User: A cysteine that helps hold the catalytic metal marks the active site of peptide deformylase. How does a 69-residue minibinder fit around it in the enzyme from the Parcubacteria group?

Target: MTTLQTIQEPNYPLRDRSLSVKPKNDNFLYLKDLCDTMRDTMRFLDGIGIAAPQIGESKRIFLIETSLFPDIAIPSDVFINPKILKRSFKQTSGEEGCLSVKGMYGTVKRAKTVTLEAYDINGEKFKLKASDLLARVFQHETDHLEGILYIDKALPSSLHIYIKSEEYDK

Starting binder: MKRRLSPDARAFLRSAERRFDVSLIPEDSSQEEALEAMTRAFGNSPSPEARRLLRLFRSYIENGNVFRF

Backbone model:
């Protein structure tokens, strides 16, 4: 397995709006390879989500580490052309970090509950209502597809650096 | 002395307990105690998923009680 890294802010294409994946796509083998690469990268970096722009692909795709959510029937770990259909008015604050903003963390307010619609790798549509951490992850990953990073939404006073000594390069 | 489990960490560990039918956290477990329990239960597990869950919990603690999105 090839070790992968994510593109770091402020580098292209993190700030671009990602392009829709077409439903009739002759590039199935390419999309599968892309999703497998994203999954391997997410897992190598101990992430719980990853969006395609973070590996240099401006496509509307994200993945979730679904093993964290055993009480939720999640049809796929691949989310193609995701759309948040509904957000609760009620919000929660939570700590967020990002594979593309290494060592930075902050507190972000997100809707407590969302309803998300997406397509899986086989082009089948599904809808999922999510709360709390899963809702937070869905909103975070969806923002990536709009070129929005959590640092744009974090409470400014909450932004801080937390770097393990082994990860600090000088 | 010992750091408390956050609500997110507790939910994560309960998820692991359910998935693998194991006991990891009694009431009042510290983060250190939970990590020791996860390491004993999953550190040499033949299950890649179990080893991945241990890695994610360790990473969560090492990053100051936050997941990397």
């Amino acid at each position: 397995m090839t070790t992968l890294q994510t593109i770091q802010e402020p580098n292209y294409p993190l700030r671009d709006r990602s392009l829709s994946v077409k439903p009739k796509n002759d590039n199935f083998l390419y999309l599968k390879d892309l999703c497998d690469t994203m999954r391997d990268t997410m897992r190598f970096l101990d992430g719980i989500g990853i969006a395609a722009p973070q590996i240099g692909e401006s496509k509307r795709i994200f993945l979730i580490e679904t093993s964290l959510f055993p009480d939720i029937a999640i049809p796929s770990d691949v989310f193609i052309n995701p759309k948040i259909l509904k957000r609760s008015f009620k919000q929660t604050s939570g700590e967020e970090g990002c594979l593309s903003v290494k060592g930075m963390y902050g507190t972000v307010k997100r809707a407590k509950t969302v309803t998300l619609e997406a397509y899986d790798i086989n082009g089948e549509k599904f809808k999922l209502k999510a709360s709390d951490l899963l809702a937070r992850v869905f909103q975070h990953e969806t923002d990536h597809l709009e070129g929005i990073l959590y640092i744009d939404k974090a409470l400014p006073s909450s932004l801080h650096i937390y770097i393990k000594s082994e990860e600090y390069d000088k | 002395m010992k750091r408390r489990l956050s609500p997110d960490a507790r939910a994560f560990l309960r998820s692991a307990e359910r998935r693998f039918d194991v006991s990891l956290i009694p009431e009042d477990s510290s983060q250190e105690e939970a990590l020791e329990a996860m390491t004993r239960a999953f550190g040499n597990s033949p299950s890649p998923e179990a080893r991945r869950l241990l890695r994610l919990f360790r990473s969560y603690i090492e990053n100051g009680n936050v997941f990397r999105f």

Reply: The binder's tail, residues 66 to 69, lies in the cleft beside target C98, while its first and third helices cover the neighbouring surface. All structures and binding effects here come from computation, not from experiment. Each mutant is built on the incumbent, the best design so far.

User: Take L to T at position 53, R to K at 55 and S to H at 59. Which binds more strongly, mutant or incumbent?

Reply: The incumbent, by a wide predicted margin. In the third helix, K55 keeps the salt bridge to target D46 but loses arginine's hydrogen bond to the target F44 backbone. H59 still meets D46, T53 loses a faint contact, and binder N63 lets go of target Y105. The blame can't be divided.

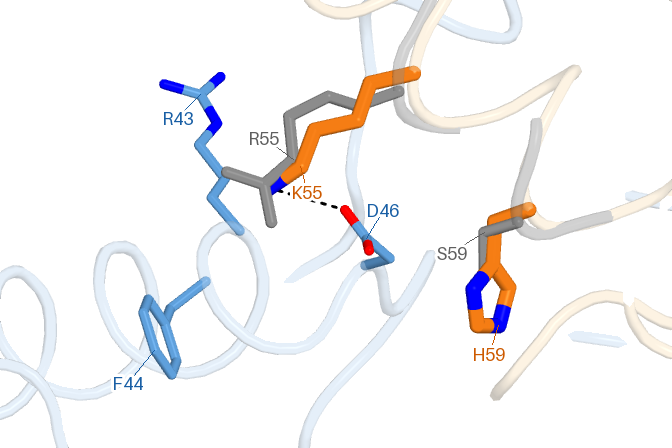
R to K at 55 and S to H at 59 near target F44 and D46, with old side chains gray, new ones orange and target residues blue. The close-ups each come from a single predicted structure, whose polar contacts are dashed; the discussion ignores those that don't recur across predictions.

User: Is it an upgrade to swap R to F at position 18, E to N at 49, R to E at 52 and E to G at 62?

Reply: No, it's a steep predicted downgrade, with no reliable placement on the target. Binder R18, R52 and E62 form salt bridges with target D71, E65 and K164 respectively. The swaps remove those charges or reverse them, which plausibly explains the result.

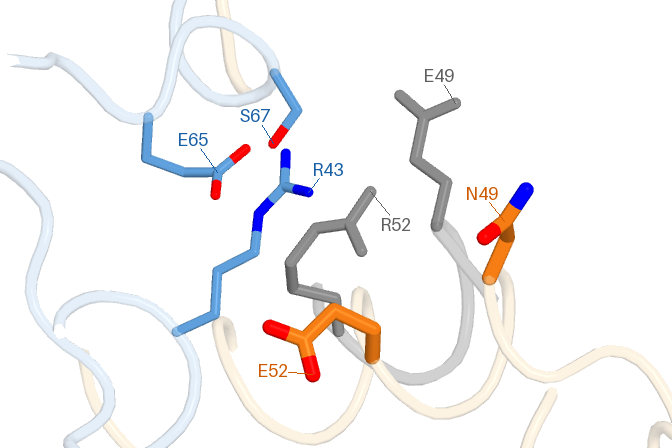
E to N at 49 and R to E at 52, laid onto the earlier pose near target R43, E65 and S67.

User: If we swap R to A at position 68, do we lose affinity?

Reply: No, predicted affinity is kept, though the incumbent stays. Alanine gives up the hydrogen bond to the target L45 backbone but still pairs backbones with target I48 and touches L99. This tail position seems to work mainly through its main chain.

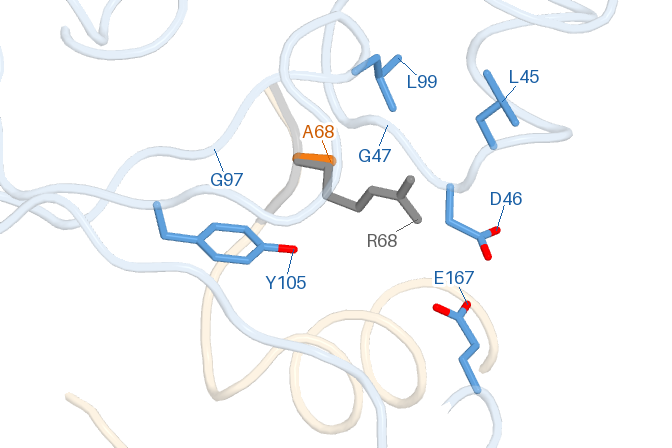
R to A at 68 near target L45 and L99.

User: Rank F to M at position 69 against the incumbent.

Reply: The mutant appears stronger and becomes the incumbent. Both side chains contact target E96, R136, V137 and H140, with backbone hydrogen bonds to G97 and L99. Methionine trades target L133 for I48. Its flexible chain probably fits this pocket better than a rigid ring.

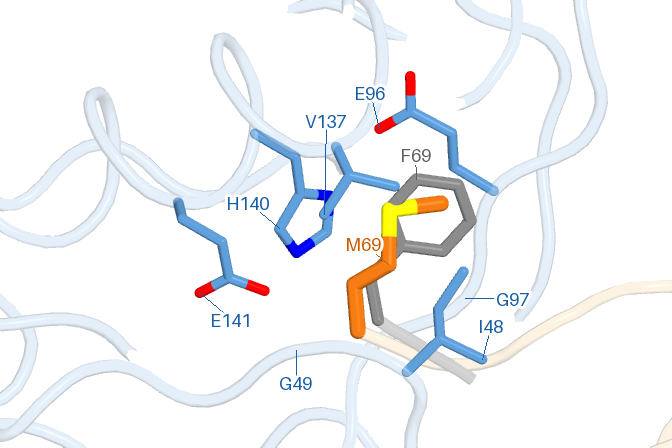
F to M at 69 among target I48, V137 and H140.

User: Is E to D at position 49, L to N at 56 and M to G at 69 an upgrade?

Reply: No, it's a large predicted downgrade, and the binding mode is uncertain. Glycine has nothing to fill methionine's pocket, and asparagine makes the spot against target D46 polar. Either could matter, as could shortening the side chain beside target S67.

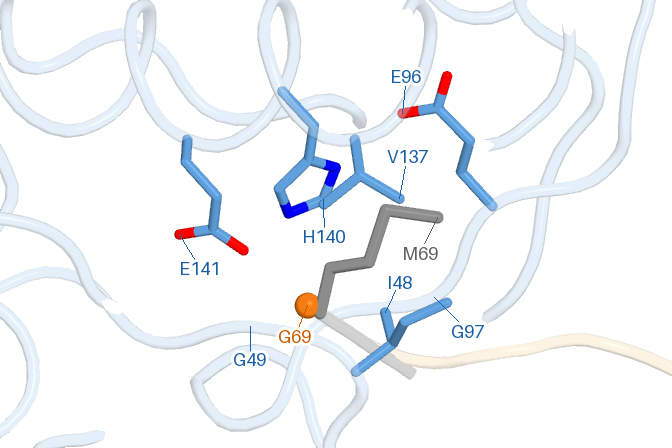
M to G at 69 near target I48, V137 and H140.

User: Do we lose affinity with R to I at position 18, L to E at 56 and F to A at 67?

Reply: Yes, predicted affinity falls sharply, and no convincing complex forms. The swaps remove the salt bridge to target D71, put an acid beside target D46, and take away the ring resting on target I48 and L133. Each is a plausible cost.

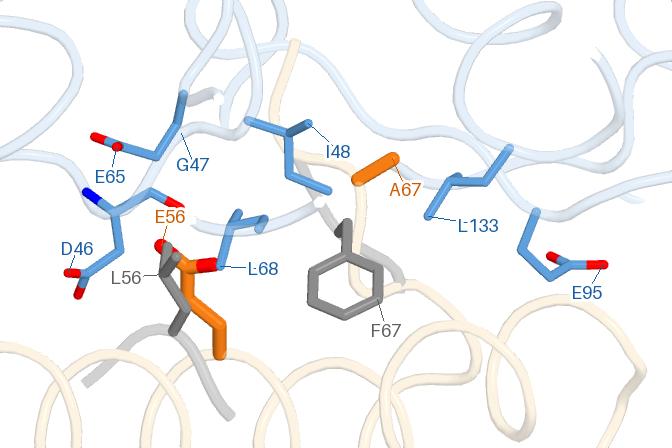
F to A at 67 and L to E at 56 near target D46, I48 and L133.

User: Which is stronger, the incumbent or a mutant with E to A at position 49, E to D at 62 and M to G at 69?

Reply: The incumbent is predicted to bind more strongly. A49 leaves target S67, while D62 keeps the salt bridge to target K164. G69 retains its backbone hydrogen bonds but empties the pocket, the likeliest cause.

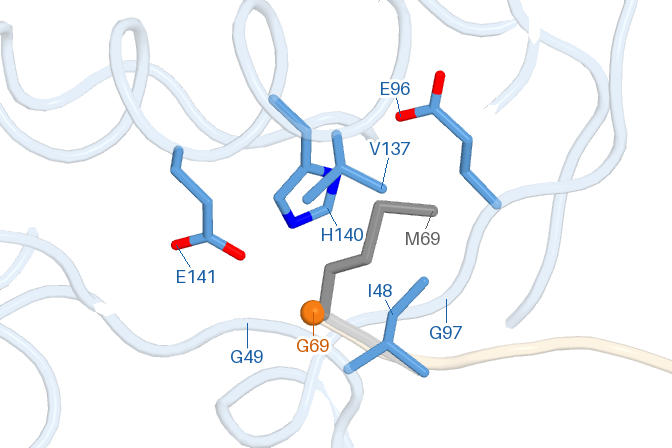
M to G at 69 near target G97, V137 and H140.

User: Is E to D at position 49, R to Y at 58, E to F at 62 and R to H at 68 an upgrade?

Reply: No, it's a predicted downgrade. Y58 and F62 reach target Y168, H68 hydrogen-bonds to target Y105, and D49 stays on target S67. However, the K164 salt bridge goes, as do the bonds to the target's L45 and L99 backbones. The new contacts apparently don't compensate.

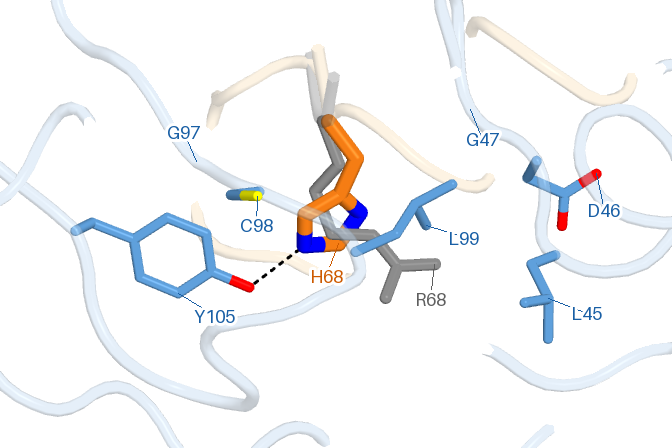
R to H at 68 near target L45, C98 and Y105.

User: If we swap L to H at position 56, do we lose affinity?

Reply: Yes, predicted affinity falls steeply. Leucine sits in the third helix against target D46. Histidine also reaches target G47 and L68, while binder R52 slips off target R43. A polar ring probably fits this space poorly, even though it touches more.

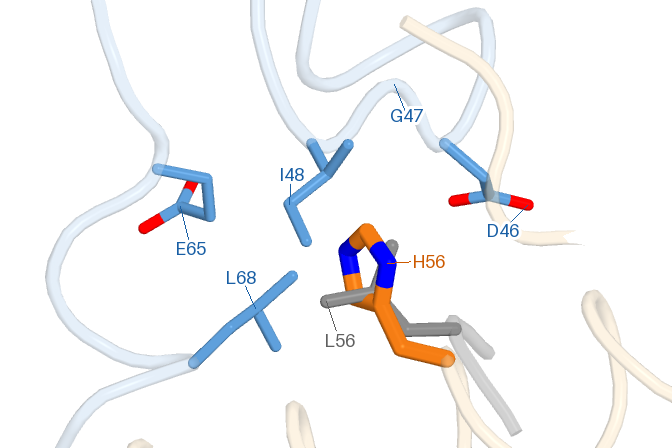
L to H at 56 among target D46, G47 and L68.

User: Rank E to R at position 49, R to N at 52 and R to Y at 58 against the incumbent.

Reply: The incumbent comes out stronger in the prediction. N52 hydrogen-bonds to target E65 and S67 but no longer reaches R43. R49 only grazes the target, and Y58 finds no lasting partner. Binder R55 also loses its bond to target F44, a possible cost.

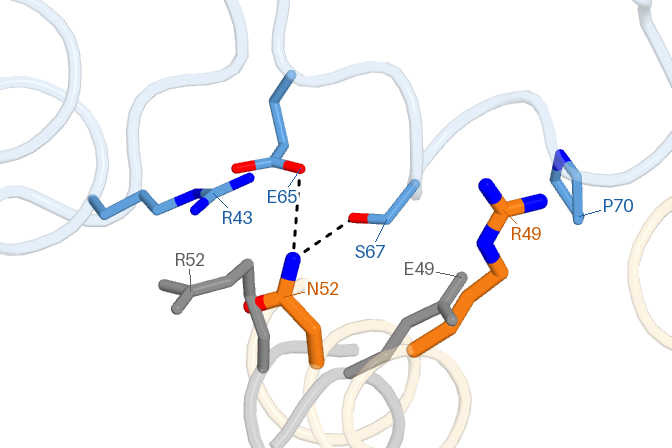
R to N at 52 and E to R at 49 near target R43, E65 and S67.

User: Is F to V at position 12, S to A at 15, I to V at 61 and E to D at 62 an upgrade?

Reply: Yes, it's a predicted upgrade and the new incumbent. In the first helix, V12 still meets target L68, and A15 lies against target P70 and D71, without serine's hydrogen bond. V61 stays peripheral and D62 keeps its salt bridge. Binder L53 shifts onto target L68 and L56 reaches target E65, so smaller side chains may let the helices settle closer.

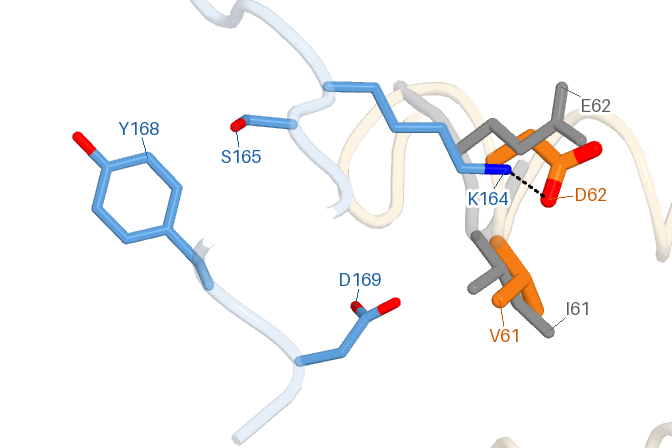
E to D at 62 and I to V at 61 near target K164 and Y168.

User: Do we lose affinity with R to L at position 52, L to T at 56, N to L at 63 and F to M at 67?

Reply: Yes, the predicted loss is large. L52 leaves target E65, T56 leaves target D46 and E65, and M67 leaves target L68, while L63 remains marginal. Binder R55 again loses its bond to target F44. Thinner packing may outweigh the new hydrogen bonds to target G97 and D46.

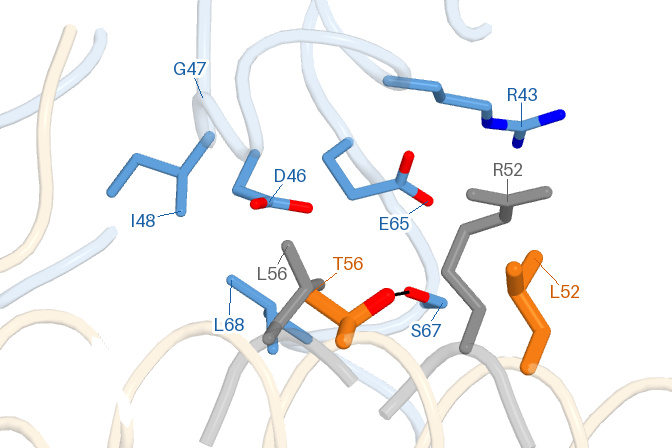
R to L at 52 and L to T at 56 near target D46, E65 and L68.

User: Which wins, the incumbent or R to K at position 52, D to T at 62 and R to E at 68?

Reply: The incumbent is expected to bind more strongly. E68 gains hydrogen bonds to target C98 and Y105 while losing the one to L45. K52 drops its packing against target R43, T62 can't form the K164 salt bridge, and binder R55 releases target F44. No swap is isolated.

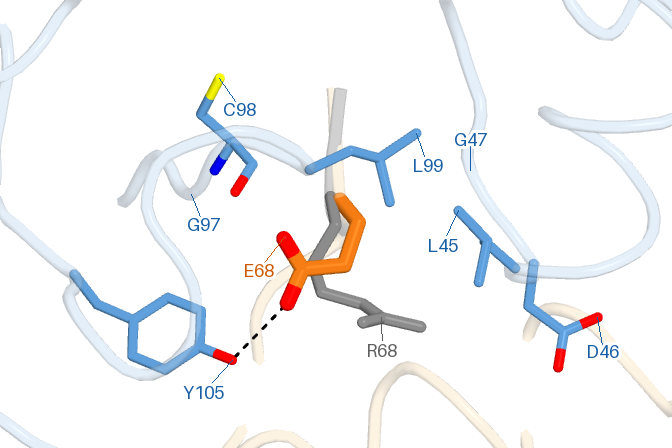
R to E at 68 near target L45, C98 and Y105.

User: Is R to I at position 3, A to E at 11 and E to A at 49 an upgrade?

Reply: Yes, a predicted upgrade, and it takes over as incumbent. In the first helix, E11 gains a hydrogen bond to the target L133 backbone, despite the like charge of nearby target D132. Binder N63 adds a backbone bond to target Y105. I3 and A49 hardly engage the target, so E11 is a plausible but unproven source.

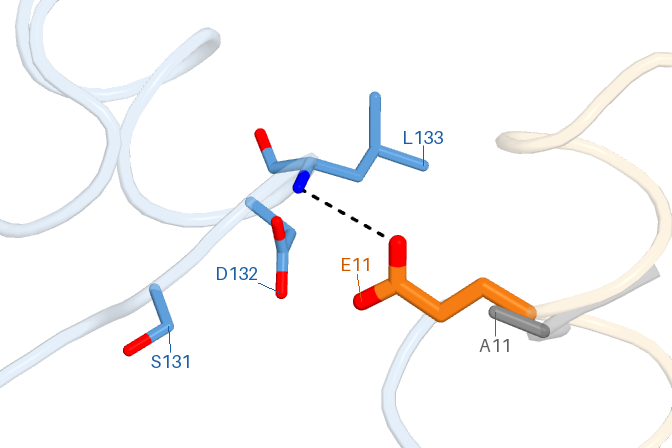
A to E at 11 near target D132 and L133.

User: If we swap D to S at position 8, do we lose affinity?

Reply: No, predicted affinity holds level and the incumbent stays. Both small side chains rest against target L133, so this first-helix position appears not to need a charge.

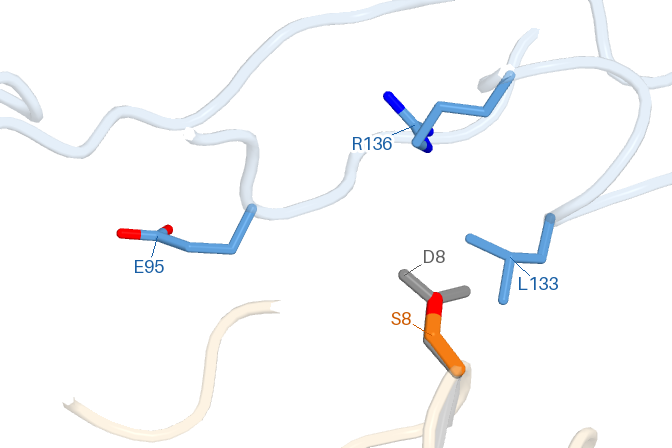
D to S at 8 near target L133 and R136.

User: Rank V to N at position 12, A to Q at 49 and M to L at 69 against the incumbent.

Reply: The incumbent is predicted to be far stronger, and the mutant has no dependable pose. Asparagine puts a polar group where valine meets target L68, and branched leucine may fit methionine's pocket badly. Position 49 only brushes target S67, making it a weaker suspect.

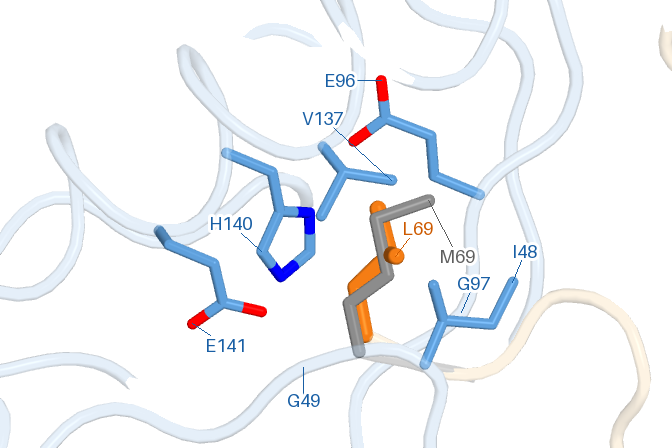
M to L at 69 near target I48, V137 and H140.

User: Is E to Q at position 11, A to M at 15, R to K at 55 and F to L at 67 an upgrade?

Reply: No, it's a major predicted downgrade. Q11 keeps the bond to target L133, and M15 spreads onto target F69 and I72. But K55 again misses the target F44 backbone, and L67 keeps only target I48, losing L68 and L133. Those losses seem the likelier causes.

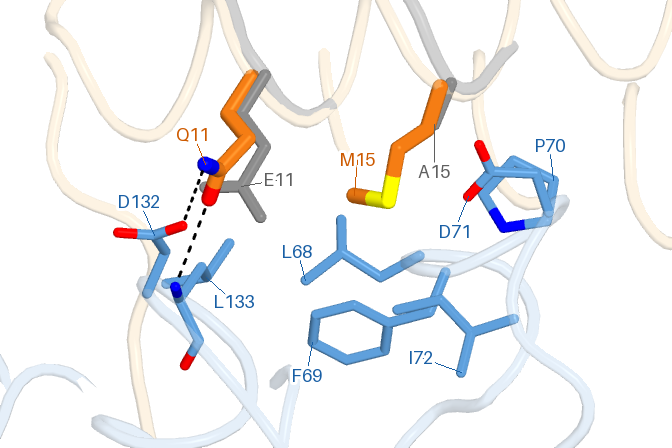
A to M at 15 and E to Q at 11 near target P70, D71 and L133.

User: Which design is best overall?

Reply: The incumbent carrying I3, E11, V12, A15, A49, V61, D62 and M69. It is predicted to bind far better than the start, with a confidently modelled interface.

Final binder: MKIRLSPDAREVLRAAERRFDVSLIPEDSSQEEALEAMTRAFGNSPSPAARRLLRLFRSYVDNGNVFRM

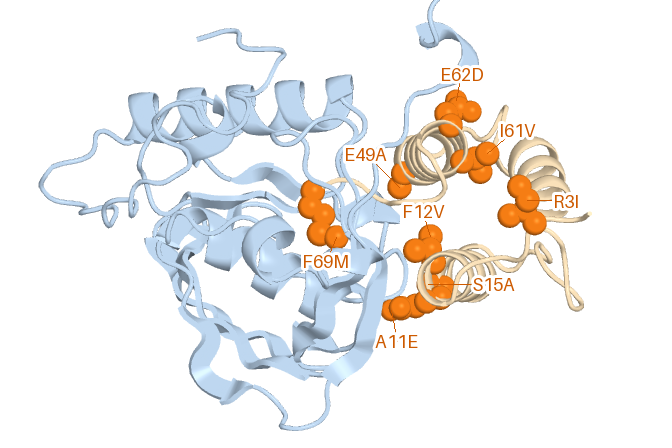
The final complex, with the target pale blue, the binder pale orange and side chains that differ from the start as orange spheres.

User: What does this target want from a binder?

Reply: The predictions favor a tail that pairs its backbone with target I48, G97 and L99 and ends in methionine at 69, filling the pocket by target V137 and H140. Position 68 tolerates alanine, while phenylalanine at 67 spans target I48, L68 and L133.

On the third helix, they favor leucine at 56, arginines at 52 and 55 facing the target's E65 and D46, and an acid at 62 near target K164. On the first, they favor small nonpolar residues at 12 and 15, arginine at 18 for target D71, and a hydrogen-bond acceptor at 11.

The clearest thing to avoid is histidine at 56. Glycine at 69, lysine at 55 and smaller residues at 67 also look unfavorable, though they appear only alongside other swaps.